Side-chain requirements for a nanobody against an acetolactate synthase small subunit

The site on the acetolactate synthase small subunit from Erythrobacteraceae posed a mixed chemical problem. Its strands carried aromatic and aliphatic side chains among polar ones, while its loops presented both arginines and carboxylates. A binder had to cover the nonpolar surface while compensating the polar groups it removed from water.

Target sequence: MVISKELPADLAAKAQRRNWYTRENAEQLLDWIEETGQRFLGVDVAQAQDDGSWLLIDEGLDLSRQTENFEAVRRGRQFIGEYDGEGRMFAPVWQDRGA

Starting nanobody sequence: DVQLVESGGGLVQAGGSLRLSCAASGFTLSDYHNYWGRQAPGKGREWVSGISDDGEDIYYASSVKGRFTISRDNAKNTLYLQMNNLKPEDTALYYCATRDRFFFFANGDRSYWGQGTQVTVSS

Here is the predicted structure of the unmutated complex.
Amino acid sequence: MVISKELPADLAAKAQRRNWYTRENAEQLLDWIEETGQRFLGVDVAQAQDDGSWLLIDEGLDLSRQTENFEAVRRGRQFIGEYDGEGRMFAPVWQDRGA
Amino acid sequence: DVQLVESGGGLVQAGGSLRLSCAASGFTLSDYHNYWGRQAPGKGREWVSGISDDGEDIYYASSVKGRFTISRDNAKNTLYLQMNNLKPEDTALYYCATRDRFFFFANGDRSYWGQGTQVTVSS
Repeated sequence: MVISKELPADLAAKAQRRNWYTRENAEQLLDWIEETGQRFLGVDVAQAQDDGSWLLIDEGLDLSRQTENFEAVRRGRQFIGEYDGEGRMFAPVWQDRGA
Repeated sequence: DVQLVESGGGLVQAGGSLRLSCAASGFTLSDYHNYWGRQAPGKGREWVSGISDDGEDIYYASSVKGRFTISRDNAKNTLYLQMNNLKPEDTALYYCATRDRFFFFANGDRSYWGQGTQVTVSS
């Protein structure tokens, strides 16, 4: 299998509004990050609103200081599981190689 | 070269309104995600509102939703925050910021910050 450094278009298309993913889709993105060796930096969480805006949730997982990427991804999966809920969306953040 | 300049702060009575501006120079605001943050004396920074680079996603802190409105005028390269029904707890230094990614709670990598404009709300 050839592992691409670019985010696959079909996975990008699963984001609600470009950057926000349901739990299931965010976990698929973490799989891609792990498989391709991208440096995982953390994940933001927000609450979708009926009027189409987003509420900022004063929670987030900043893993930019984590040196072991496997451990970062593991903590990211744990965070997503803990903070999932109705209307919750996640934005994984990673360092793009070659950018 | 790259500069963000906030203006429009001041002293206002509770219940009043202010409109903050953030003029950018040296770069184009809509190439980035844009945010308003604030910091009260002796407190940490908090994000107040944000707007995505393409303008499609708009964000508010729960404490300001329904009272504050973020907007951006791309022709003027200026970000705005309309603040209505101001409360004493809104007293803070307000600053605008840009980021190349959605990462509200990451350490401050890859962001530019203005110097801020003071908003003081008296009861």

All structures and effects on binding were computational predictions, and none was measured. Residues were numbered sequentially along each chain, without an antibody numbering scheme. Each round mutated the nanobody and compared the variant with its parent, the best design so far.

Round 1. Asp57Gly removed a CDR2 side chain that lay against target Arg17 and formed a salt bridge with it; the aspartate also hydrogen-bonded to target Trp54. For this variant, the predicted strength of binding shrank sharply. No reliable complex emerged, suggesting that the aspartate helped to anchor the loop.

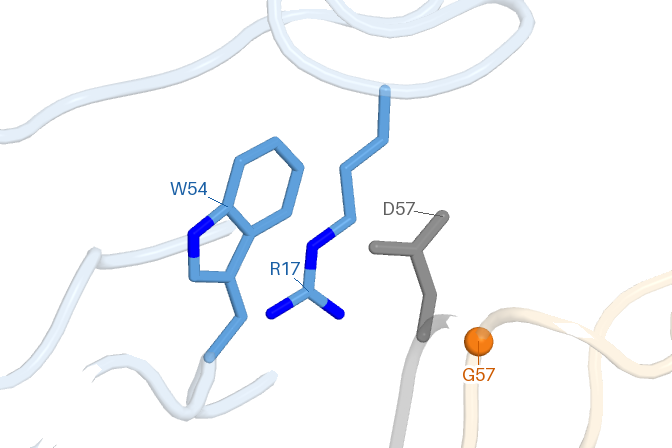
Asp57Gly is shown with the old side chain in gray, the new residue in orange, and target Arg17 and Trp54 in blue. Each close-up shows one of several predicted models, with close polar atoms joined by dashes; some don't hold up in repeat predictions, and the text doesn't count them.

Round 2. His33Tyr replaced a CDR1 histidine that only grazed target Arg18. Against the target, it made for an essentially unchanged binder in the prediction and was not retained. The tyrosine hydrogen-bonded to Arg18, perhaps merely repaying the cost of displacing water.

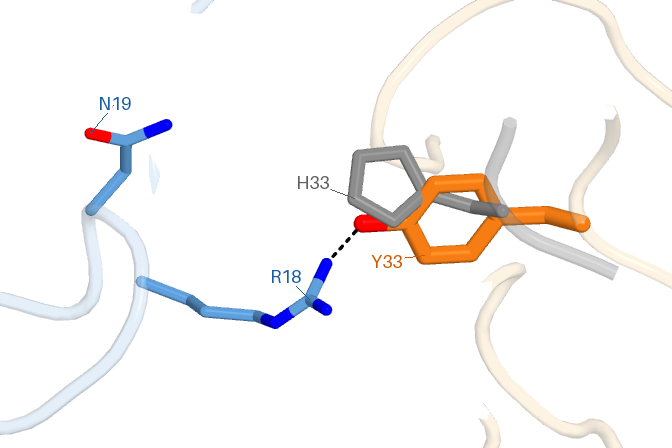
His33Tyr is shown beside target Arg18 and Asn19.

Round 3. Asp57Asn substituted an amide for the carboxylate paired with target Arg17. The variant's modelled binding fell far short of the best design so far. The nanobody could not be placed with confidence, and since asparagine is close to aspartate in size, shape alone appeared insufficient.

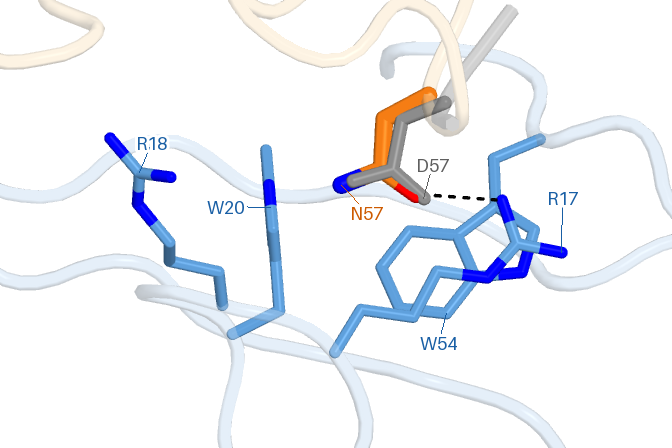
Asp57Asn is shown with target Arg17, Arg18, Trp20 and Trp54.

Round 4. Ile58Thr altered a CDR2 residue whose backbone hydrogen-bonded to that of target Trp54. The resulting sequence was predicted to bind far more loosely, with no dependable binding geometry. Threonine can make the same backbone bond, so the larger, nonpolar isoleucine may have supported the local conformation.

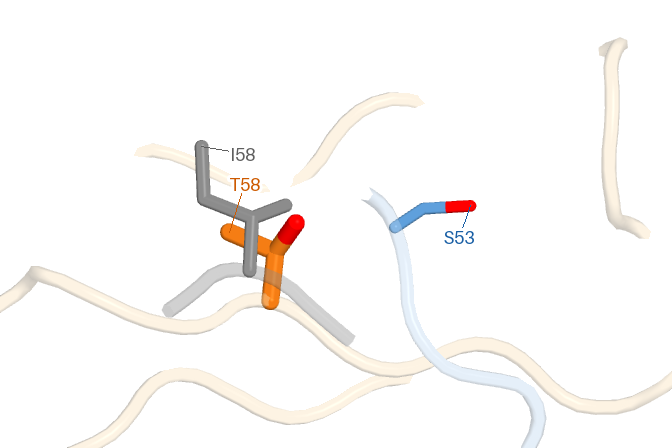
Ile58Thr is shown next to target Ser53.

Round 5. Asp57Tyr placed an aromatic ring where aspartate had engaged target Arg17 and Trp54. The variant was computed to be a much weaker binder, and its orientation was uncertain. Added surface apparently could not substitute for a compact, charged group.

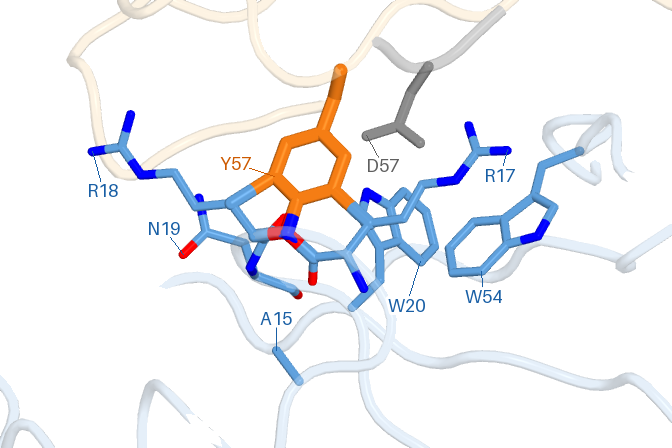
Asp57Tyr is shown among target residues including Arg17, Arg18, Trp20 and Trp54.

Round 6. Tyr59Leu replaced a CDR2 ring that rested against target Trp20, Trp54 and Leu56 and hydrogen-bonded to Trp20. Introducing it brought a decline in predicted binding. Leucine touched the same residues, and binder Ser62 reached target Leu55, but the hydrogen bond disappeared. That loss, or poorer packing without the ring, probably accounted for the decline.

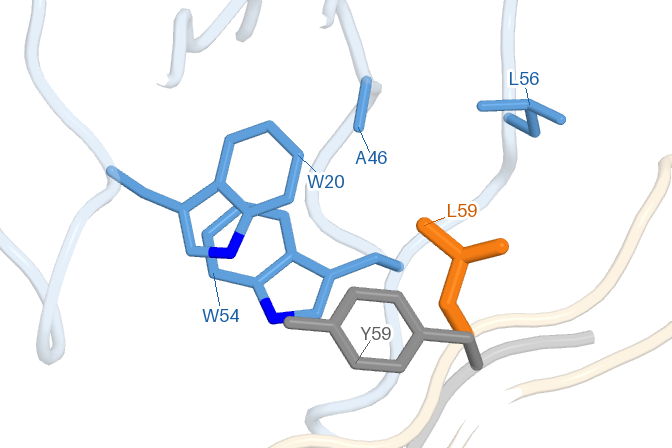
Tyr59Leu is shown with target Trp20, Ala46, Trp54 and Leu56.

Round 7. Gly108Asp added a side chain at a CDR3 position with no persistent target contact. The predicted strength of binding grew, and the mutation was carried forward. Asp108 likewise made no lasting contact, but binder Ser62, Lys65 and Phe105 gained packing against target Leu55, Gln49 and Leu41, respectively. Binder Asp57 lost its contacts with target Arg17, and Lys65 its hydrogen bond to target Ser53. Replacing glycine may have restrained the loop, although the contacts did not establish a cause.

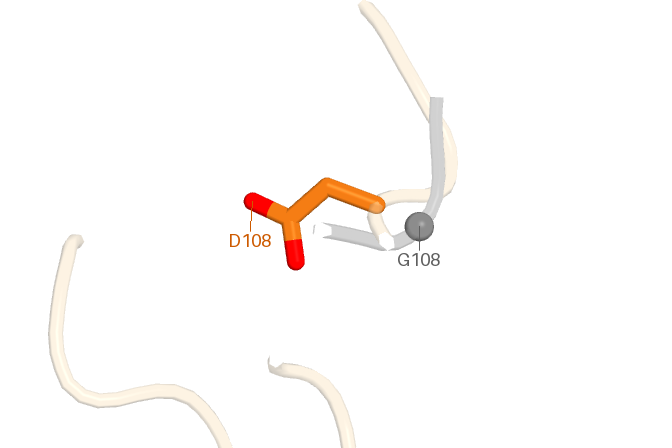
Gly108Asp is shown with no target residue near enough to be drawn.

Round 8. Phe104Leu changed a CDR3 residue that lay against target Asp44 and Leu56 and made a backbone hydrogen bond to Asp44. It made for a worse predicted binder. Leucine preserved the bond and the Leu56 contact but not the packing against Asp44, suggesting that a flat ring fitted this surface better.

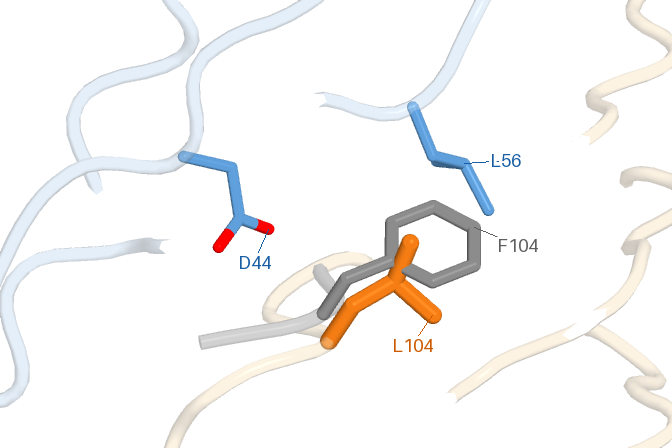
Phe104Leu is shown beside target Asp44 and Leu56.

Round 9. Asp54Trp replaced a CDR2 aspartate that formed a salt bridge with target Arg18. In computed binding, the variant greatly underperformed the best design so far. No credible complex was obtained, which could reflect the lost charge, the bulk of the indole, or both.

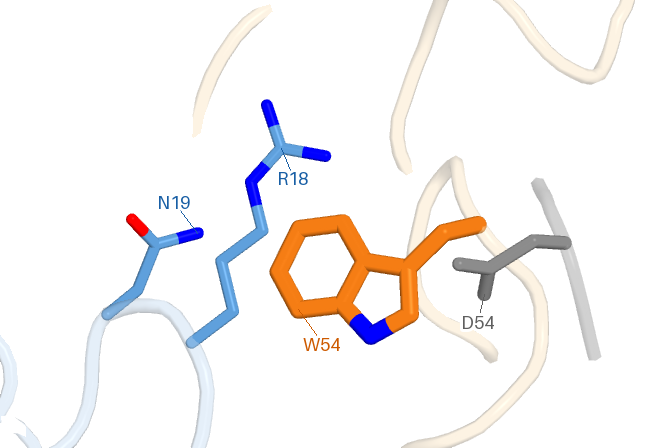
The binder's Asp54Trp mutation is shown with target Arg18 and Asn19.

Round 10. Asp57Glu lengthened a residue that now paired with target Arg18 and hydrogen-bonded to target Trp54. This sequence was predicted to bind far more loosely and had no well-defined placement. Since the charge was conserved, the position appeared to require aspartate's short reach as well as its carboxylate.

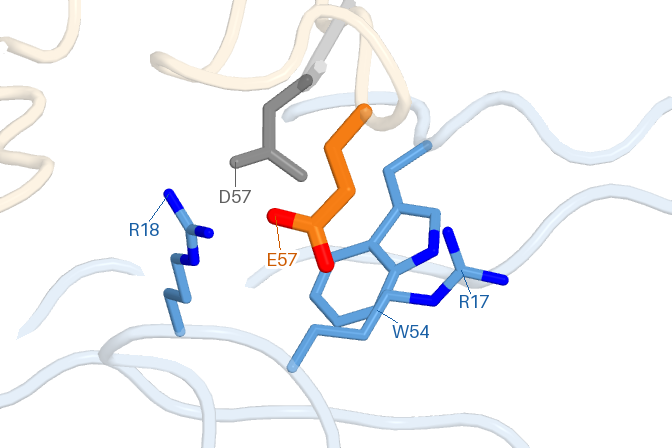
Asp57Glu is shown with target Arg17, Arg18 and Trp54.

Round 11. Phe105Asp replaced a CDR3 residue nestled among target Leu41, Gly42, Val43, Asp44, Gly60, Leu61, Asp62 and Val93, with a backbone hydrogen bond to Asp44. The variant was modelled as a much weaker binder. The aspartate held no stable contact, the nanobody shifted, and binder Arg101 and Phe103 lost contacts with target Trp94 and Val93, respectively. A carboxylate was probably ill suited to a partly nonpolar pocket bordered by acids.

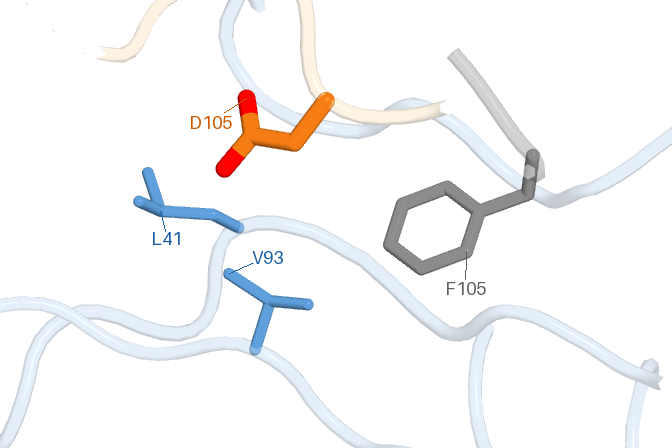
Phe105Asp is shown near target Leu41 and Val93, with the previous binder superimposed on the new pose.

Round 12. Phe104Val put a small, branched side chain in place of the ring touching target Asp44 and Leu56. The result was a decline in expected binding. Valine kept the backbone bond and the Leu56 contact, but neighboring Phe105 lost its packing against target Leu41 and Val43 and its bond to Asp44. New contacts elsewhere did not compensate, and the ring at 104 may have helped to seat the loop.

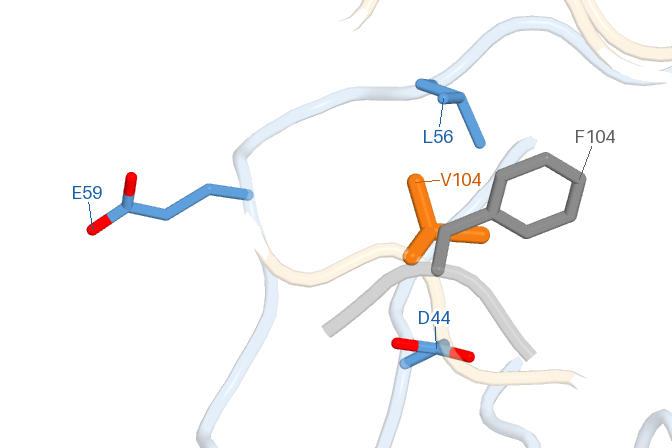
Phe104Val is shown with target Asp44, Leu56 and Glu59.

Round 13. Ile58Pro altered a residue that now touched target Ser53 while pairing with the backbone of target Trp54. Predicted binding strength dropped steeply, and no trustworthy arrangement was found. Proline lacks an amide hydrogen and constrains the backbone, so it probably disrupted the strand pairing.

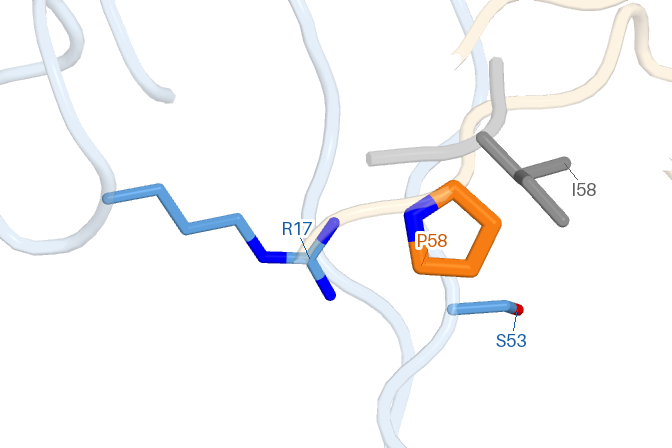
Ile58Pro is shown near target Arg17 and Ser53.

Round 14. Phe103Tyr added a hydroxyl to a CDR3 ring resting on target Val93. It made for a better predicted binder and was kept. The ring stayed against Val93, while binder Asp57 regained its salt bridge with target Arg17 and binder Ser62 left target Leu55. The hydroxyl had no evident partner, leaving the gain without a clear local explanation.

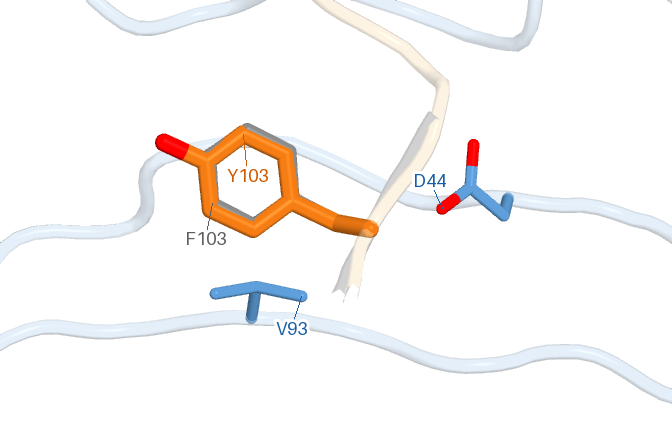
Phe103Tyr is shown beside target Asp44 and Val93.

Round 15. Phe105Ile substituted an aliphatic group for the ring in the pocket around target Gly42 and Val93. The variant's modelled binding underperformed the best design so far. Isoleucine kept the backbone bond and most of the packing but no longer reached target Leu41 or Leu61, suggesting that it filled the pocket incompletely.

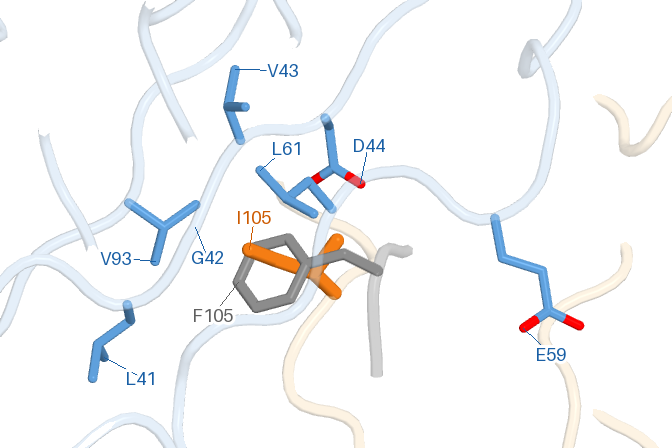
Phe105Ile is shown among target residues including Leu41, Gly42, Asp44, Leu61 and Val93.

Round 16. Ser52Thr added a methyl group to a CDR2 serine that hydrogen-bonded to target Arg18. This sequence was predicted to bind more tightly and became the best design so far. Threonine packed against Arg18 instead, and binder Asp57 recovered its hydrogen bond to target Trp54. These gains may have outweighed the lost contacts of binder Asp53 with Arg18 and binder Ile58 with target Ser53.

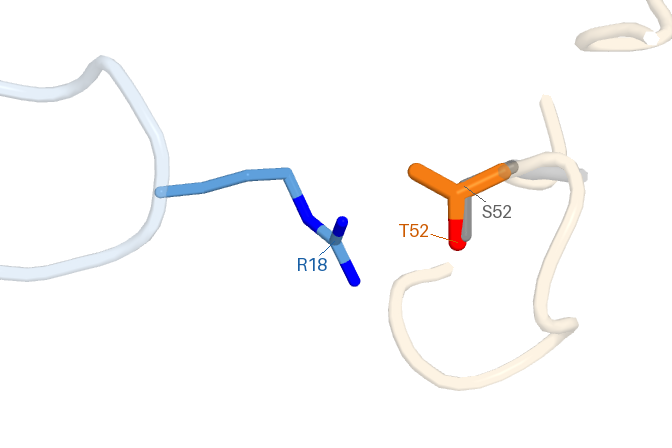
Ser52Thr is shown next to target Arg18.

Round 17. Phe104Ile replaced the phenylalanine that contacted target Leu56 and made a backbone bond to target Asp44. The variant was computed to be a weaker binder. Isoleucine kept both interactions and also packed against Asp44, while binder Trp47 reached Leu56. The contacts therefore did not explain the loss, although it agreed with a preference for a ring here.

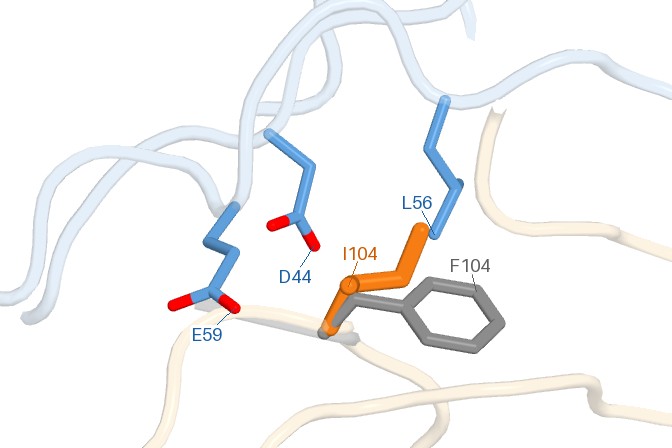
Phe104Ile is shown with target Asp44, Leu56 and Glu59.

The best design overall was that of round 16, Ser52Thr/Phe103Tyr/Gly108Asp. Its interface was modelled with confidence, and its predicted binding ranked far above that of the starting nanobody.

Final sequence: DVQLVESGGGLVQAGGSLRLSCAASGFTLSDYHNYWGRQAPGKGREWVSGITDDGEDIYYASSVKGRFTISRDNAKNTLYLQMNNLKPEDTALYYCATRDRFYFFANDDRSYWGQGTQVTVSS

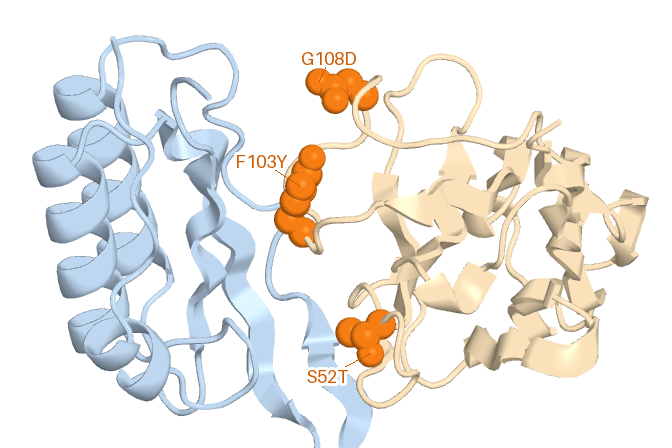
The final complex is shown with the target in pale blue, the binder in pale orange, and side chains differing from the start as orange spheres.

Taken together, the predictions favored a binder that engaged the target through two regions. In and beside CDR2, they favored aspartates at 54 and 57 facing the target's Arg17 and Arg18 loop, threonine at 52 against Arg18, and tyrosine at 59 against target Trp20, Trp54 and Leu56. Binder Ile58 and Tyr60 supplied backbone pairing with the target strand. In CDR3, they favored tyrosine at 103 on target Val93, phenylalanine at 104 on target Leu56, and phenylalanine at 105 in the adjoining pocket, with aspartate preferred to glycine at the noncontacting position 108.

The changes to avoid, on these predictions, were replacement of Asp57 even by asparagine or glutamate, tryptophan at 54, threonine or proline at 58, and a carboxylate at 105. Aliphatic substitutes for the rings at 59, 104 and 105 were less damaging but consistently disfavored.